# Side-chain changes in a minibinder against CheW

The target was the bacterial chemotaxis protein CheW: MEEYQLVVFRLGKEEYGVDIAKVQEIVRIQEITRIPQAPSFVEGIVNLRGKIIPIVDLKKRFNLEGEEVSERDKRVIVVNVSNQTIGIVVDSVSEIIRISREDIEPPPPIVAGIEAAYIEGVGKIDKRLIILLNIEKILTEKEKEEIKALKVS

The starting design was a 91-residue minibinder: RTKAELLRELIEEYISEGAKKIQITIIFNGEPIAVVDYKDLEITVDKNGISYVYPKGAKKKYILLLIYIVDPNENGIPQINLYSTEEVEVQ

Backbone model:
Amino acid sequence: MEEYQLVVFRLGKEEYGVDIAKVQEIVRIQEITRIPQAPSFVEGIVNLRGKIIPIVDLKKRFNLEGEEVSERDKRVIVVNVSNQTIGIVVDSVSEIIRISREDIEPPPPIVAGIEAAYIEGVGKIDKRLIILLNIEKILTEKEKEEIKALKVS
Amino acid sequence: RTKAELLRELIEEYISEGAKKIQITIIFNGEPIAVVDYKDLEITVDKNGISYVYPKGAKKKYILLLIYIVDPNENGIPQINLYSTEEVEVQ
Repeated sequence: MEEYQLVVFRLGKEEYGVDIAKVQEIVRIQEITRIPQAPSFVEGIVNLRGKIIPIVDLKKRFNLEGEEVSERDKRVIVVNVSNQTIGIVVDSVSEIIRISREDIEPPPPIVAGIEAAYIEGVGKIDKRLIILLNIEKILTEKEKEEIKALKVS
Repeated sequence: RTKAELLRELIEEYISEGAKKIQITIIFNGEPIAVVDYKDLEITVDKNGISYVYPKGAKKKYILLLIYIVDPNENGIPQINLYSTEEVEVQ
């Protein structure tokens, strides 16, 4: 049986997972350089050891309500998506877990206010519900091109 | 770019910022199995581009899957957690 290894993180009161194979590193929030005219869910860019990384706010991307979270707890999950490297701002990172594919169910049409198109599945472990994001699909092809253009300009 | 290259760049950045020590914790299958200073950590890459980390002199090396930057400890020493789930013998 195949297993996922997930980086588990929080957006508001919900827990989400992303496949560890898609994650480059997890870093603290750094100074973000805002980009005028970027989409609202794009916080800006950061310079990560000489690489310009666009920063995406998933709470804004998914129009999620959230409690105010200490900047100290926030993290950036640096992921590789379609040969692009982007940073995802999350409220906190909980842990790294293993979950069997058998324990991951298909998403309902909407879960946590998010359309199933952005979700690979929903897993349950230790009485927790983990929403497994489809990191490759959280951005449309148009949005991916817009982000690529930002890095070039 | 390999995980080993990323880890070395991170370590160099901390040193350039004045760090004298960097605490490295290797977490294998969810359990901390080693805590060393960066100077006592081996970082290698095999012919297939797979990155490994292990304490100097150890008999096992660990595939580096994830680099997790943790807040400095109470003495201000930077901390990095390195996650692995596979080990092999050091040859």

The site centered on the CheW strand running from Q24 to R28. Nearby lay the target's hydrophobic V7, I20, V23 and I96, its polar Q5, and its positively charged R49, K51, R75 and R98. The binder paired its sixth strand with the backbone of CheW I26, while its first helix, seventh strand and several loops met the surrounding surface.

All structures and binding outcomes here were predicted from models of the complex, and none was measured. Each design made one change to the parent sequence, meaning the best sequence up to that point.

## D71Q

Binder D71 sat in a loop and formed a salt bridge with CheW R75. Computed against the parent sequence, the change to neutral glutamine was negative for binding.

The variant could not be placed reliably on the target, so its contacts were unknown. Losing a negative charge beside the target's arginines was a plausible cause, and D71 stayed.

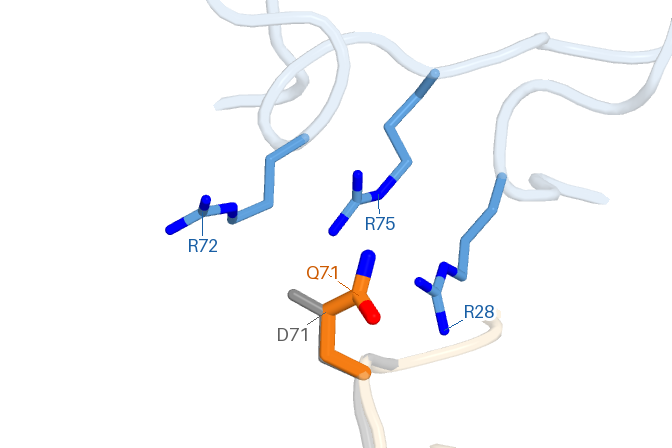
D71Q laid onto the parent's pose near CheW R28, R72 and R75, with the old side chain in gray, the new one in orange and target residues in blue. Here and below, any dashes link polar atoms that lie close in one sampled model; only those that persist from model to model count as bonds in the text.

## L66Q

On the binder's sixth strand, L66 nestled among CheW I20, V23, I26 and I96. Following L66Q, the target was predicted to be bound far worse than by the parent sequence.

The modeling did not settle on a trustworthy complex. Glutamine is close to leucine in size, but its amide probably found few hydrogen-bonding partners in this hydrophobic patch.

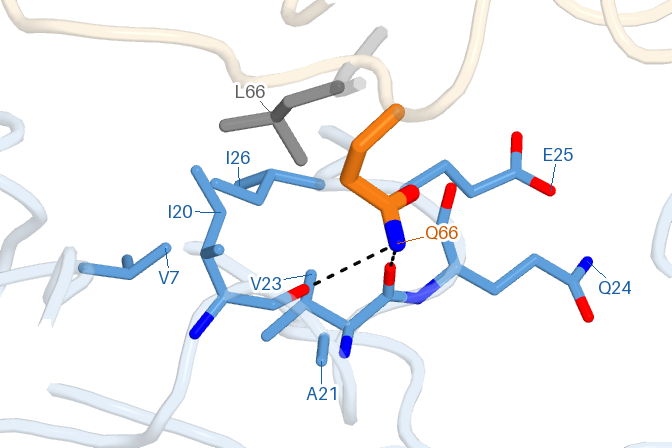
L66Q beside CheW V7, I20, A21 and the stretch from V23 to I26.

## Y68E

Two positions along the same binder strand, Y68 lay against CheW I26 and V93. Benchmarked against the parent sequence, the glutamate variant ranked higher for predicted binding, and Y68E was carried forward.

E68 still touched target I26 and added a salt bridge with R75. Glutamate seemed to suit this boundary between hydrophobic and charged surface, offering methylene groups to one and a carboxylate to the other. Elsewhere, binder D71 gained contact with CheW R28, binder T85 replaced N29 in hydrogen bonding to CheW R98, and binder L66 drew away from CheW I20 and V23.

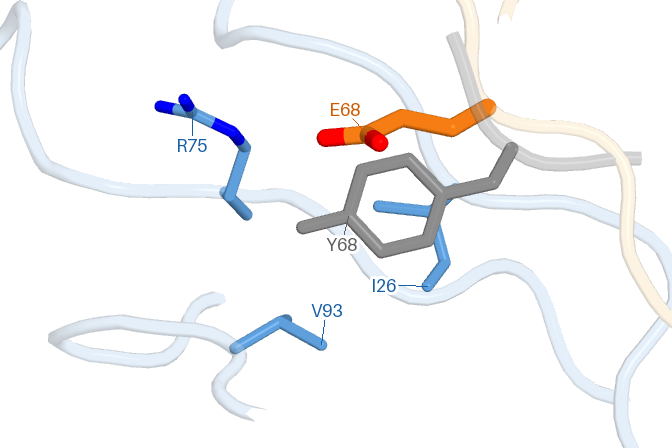
Y68E with CheW I26, R75 and V93.

## L66W

In the updated parent sequence, binder L66 rested on CheW I26 and I96. Swapping in tryptophan was predicted to leave a much weaker binder.

No dependable binding geometry emerged. Tryptophan is hydrophobic, but its double ring may have been too bulky for the space. Together with L66Q, this suggested that both size and nonpolar character mattered here.

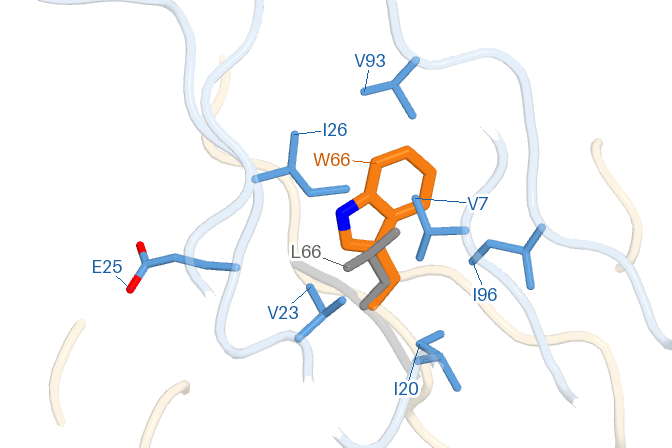
L66W among CheW V7, I20, V23, E25, I26, V93 and I96.

## E13Y

E13, on the binder's first helix, leaned against CheW R49. The change to tyrosine was computed as positive for binding relative to the parent sequence, and it was kept alongside Y68E.

Y13 touched the same arginine, while binder K3 lost its hydrogen bond to the backbone of CheW Q24. Glutamate might look like the natural partner for arginine, but E13 had formed no salt bridge in the model. An aromatic ring can lie against arginine's flat, charged guanidinium group, which may explain the gain.

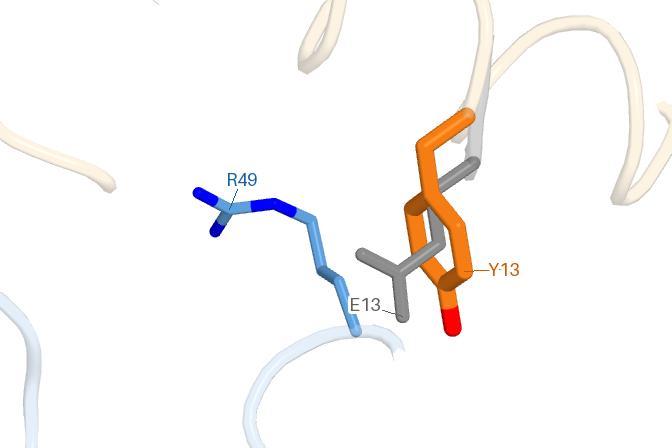
E13Y next to CheW R49.

## L65I

Binder L65, on the sixth strand, only grazed CheW Q5 and I20. After the change to isoleucine, the target was expected to be bound about as well as by the parent sequence.

I65 settled against target I20 and I96, and binder K3 regained its hydrogen bond to the target's Q24 backbone. These extra contacts brought no clear benefit, so leucine remained.

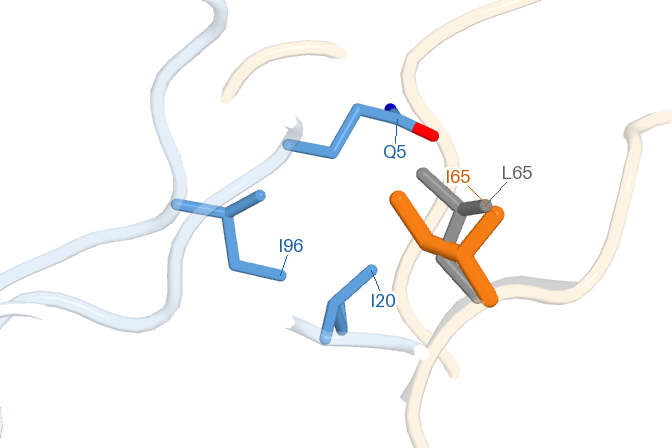
L65I with CheW Q5, I20 and I96.

## L66Q on the Y68E/E13Y background

Binder L66 now contacted CheW V7, V23, I26 and I96, and glutamine was tried again. Compared with this parent sequence, the variant ranked far lower for predicted binding.

Once more, its placement on CheW was uncertain. The gains at binder positions 13 and 68 apparently could not offset a polar group facing the hydrophobic patch.

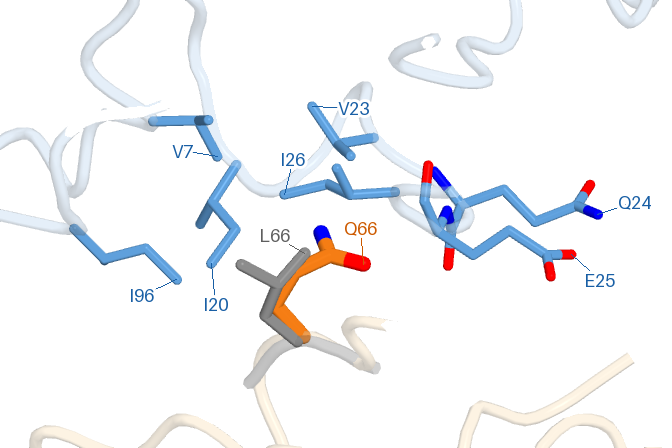
L66Q surrounded by CheW V7, I20, V23, Q24, E25, I26 and I96.

## E68Q

Binder E68 touched CheW I26 and paired with the charge of R75. Substituting glutamine left a weaker binder in the predictions.

Q68 kept the contact with target I26 but lacked the salt bridge. Because glutamine has nearly the same shape as glutamate, the comparison pointed to the negative charge as the useful feature.

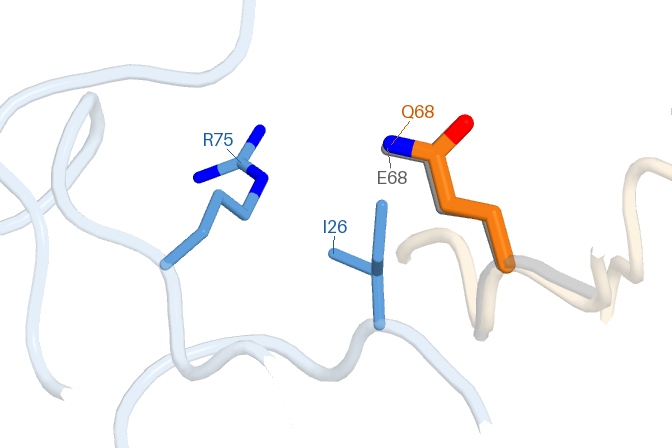
E68Q beside CheW I26 and R75.

## E68D

This design shortened binder E68, the partner of CheW I26 and R75, to aspartate. Computed against the parent sequence, the change was roughly flat for binding.

D68 still touched target I26, but the salt bridge was absent. Aspartate and glutamine had both lost that bridge, yet only the neutral residue fared worse. A negative charge near CheW R75 may therefore have been enough, even without direct pairing. E68 was retained.

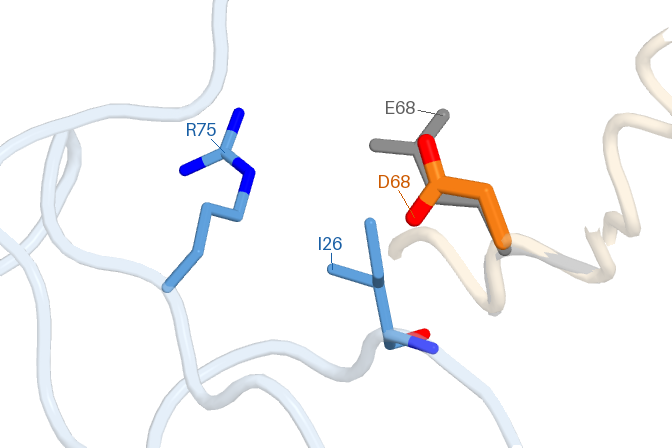
E68D beside CheW I26 and R75.

## L10I

Binder L10 sat about one helical turn from Y13 and also touched CheW R49. Following L10I, the target was predicted to be bound better, and the parent sequence became L10I/E13Y/Y68E.

I10 kept the contact with target R49, and binder R1 gained a hydrogen bond to CheW Q24. Isoleucine branches closer to the backbone and may have adjusted how the helix sat, but the contacts did not clearly explain the improvement.

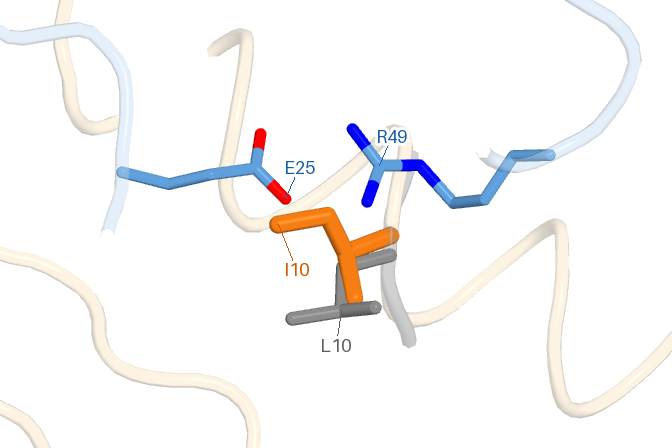
L10I near CheW E25 and R49.

## Y13W

Binder Y13, lying against CheW R49, was enlarged to tryptophan. Set against the parent sequence, the variant ranked about equally for modeled binding.

W13 met the same arginine. This fit the idea that an aromatic face was what counted, with little depending on tyrosine's hydroxyl or on extra ring area. Tyrosine stayed.

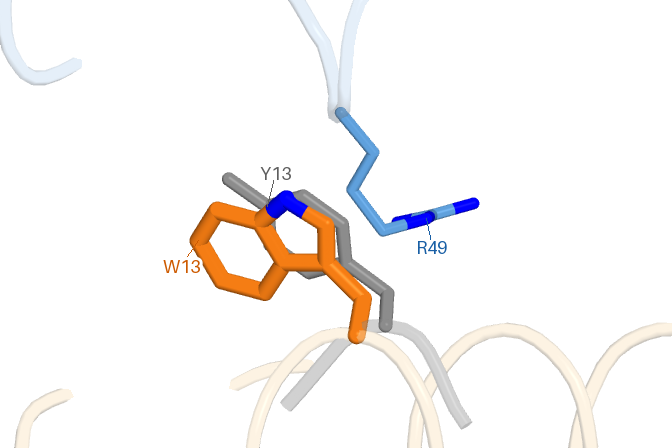
Y13W next to CheW R49.

## I67Y

I67 helped join the binder's sixth strand to the target through a backbone hydrogen bond with CheW I26. Swapping in tyrosine was expected to make the binder far weaker.

Y67 preserved the backbone pairing and both touched and hydrogen bonded to CheW E25. However, binder R1 and L6 lost their contacts with target Q24, and R1 also moved away from target K51. The large ring may have displaced the start of the binder's helix, costing more than its new contacts returned.

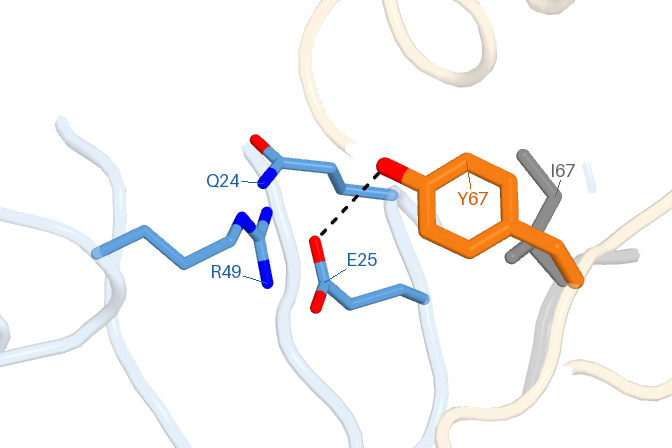
I67Y with CheW Q24, E25 and R49.

## I69V

Binder I69 continued the backbone pairing with CheW I26 and rested against V27. Trimming it to valine was computed as essentially neutral for binding, and the parent sequence was unchanged.

V69 preserved both interactions. Valine and isoleucine are nonpolar, beta-branched residues well suited to strands, and the extra carbon appeared to add little.

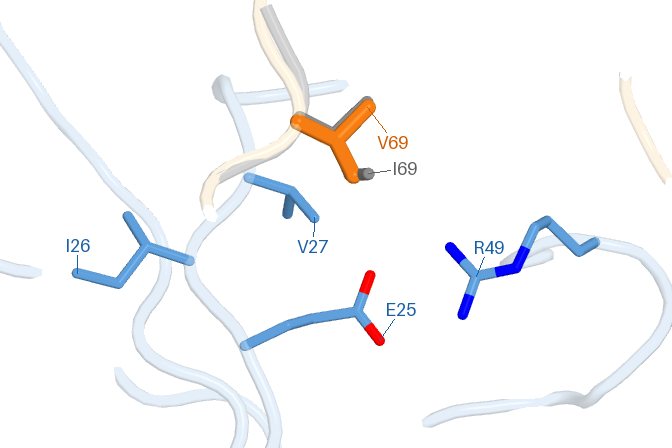
I69V near CheW E25, I26, V27 and R49.

## Y13M

This design replaced the ring of binder Y13, which contacted CheW R49, with flexible methionine. After the change, the target was predicted to be bound less well than by the parent sequence.

M13 still touched target R49, and binder E9 formed a salt bridge with that arginine. Binder R1 lost its bond to CheW Q24 and came close to the like charge of R49. Binder D71 gained contact with CheW R28, while L66 lost contact with CheW V7. With tyrosine outperforming both glutamate and methionine, and tryptophan matching it, an aromatic preference was the simplest reading.

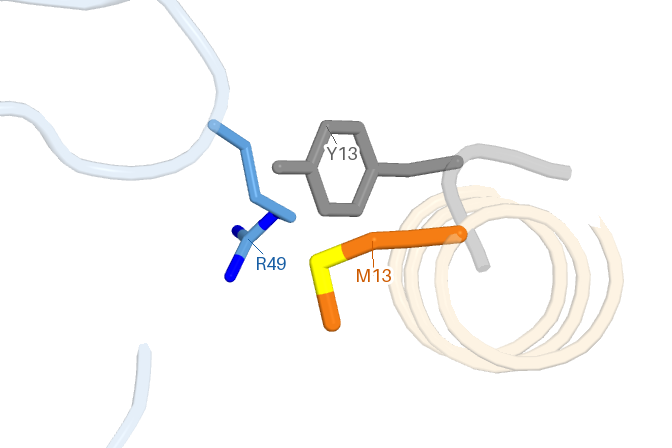
Y13M next to CheW R49.

## I69K

Lysine was next placed at binder I69, which bonded to the backbone of CheW I26 and touched V27. Benchmarked against the parent sequence, this variant ranked lower for predicted binding.

K69 kept both interactions. Binder E9 gained a salt bridge with CheW R49, and binder R1 lost its hydrogen bond to CheW Q24. A flexible, positive side chain probably suited a nonpolar contact on this arginine-rich surface less well than isoleucine or valine did.

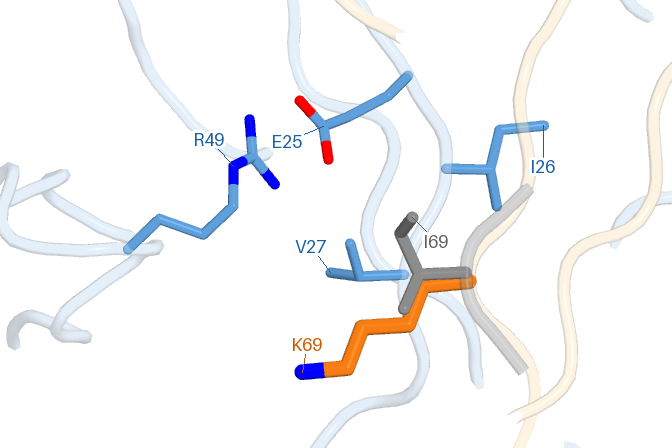
I69K near CheW E25, I26, V27 and R49.

## I67H

Binder I67, the other backbone partner of CheW I26, was changed to histidine. The substitution left a much weaker binder in the models.

Like tyrosine, H67 kept the strand pairing while touching and hydrogen bonding to CheW E25. Binder L66 shifted from target V7 toward E25, and binder D71 gained contact with target R28. Hydrogen bonds from binder R1 to CheW Q24 and from binder T85 to CheW R98 disappeared. Both rings tried here seemed to gain a local bond at the expense of the wider fit.

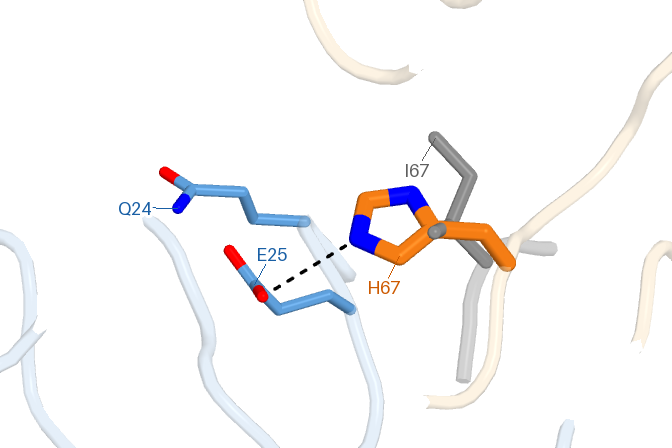
I67H with CheW Q24 and E25.

## R1S

At the binder's N-terminus, R1 hydrogen bonded to CheW Q24 but sat near the like charge of CheW K51. Computed against the parent sequence, serine was about flat for binding.

S1 made no persistent contact with the target. Losing the hydrogen bond may have balanced relief from charge repulsion, or the terminus may simply have mattered little. R1 was kept.

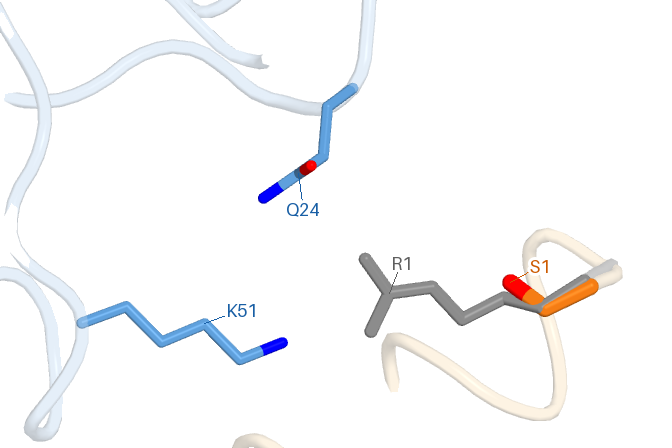
R1S near CheW Q24 and K51.

## L10I/E13Y/Y68E

The best design overall carried L10I/E13Y/Y68E: RTKAELLREIIEYYISEGAKKIQITIIFNGEPIAVVDYKDLEITVDKNGISYVYPKGAKKKYILLLIEIVDPNENGIPQINLYSTEEVEVQ

It ranked far above the starting design for predicted binding, and its interface was modeled with confidence. In that complex, binder D71 formed a salt bridge with CheW R28, while binder T85 and E86 met CheW R98 through a hydrogen bond and a salt bridge, respectively.

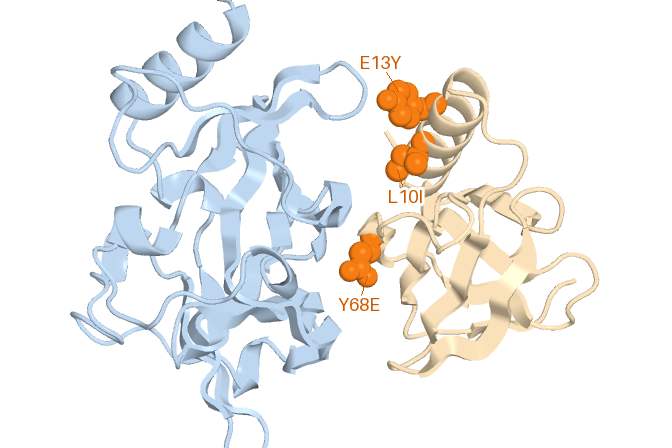
The final complex, with CheW in pale blue, the binder in pale orange and the side chains changed by L10I/E13Y/Y68E as orange spheres.

## What CheW wanted from a binder

The predictions favored a strand paired with the backbone of CheW I26 through binder positions 67 and 69. Isoleucine did best at 67, and either isoleucine or valine served at 69. Leucine at binder position 66 suited the hydrophobic patch around target V7, I26 and I96.

Around that core, the models favored side chains matched to CheW's arginines. Binder positions 68 and 71 did best with negative charges near target R75 and R28. Against target R49, the preferred binder residues were an aromatic at 13 and isoleucine at 10. Binder positions 1 and 65 tolerated the changes tried.

The predictions argued most strongly against a polar or oversized residue at binder position 66 and a ring at 67. They also disfavored neutralizing 68 or 71, placing lysine at 69, and giving up the aromatic ring at 13.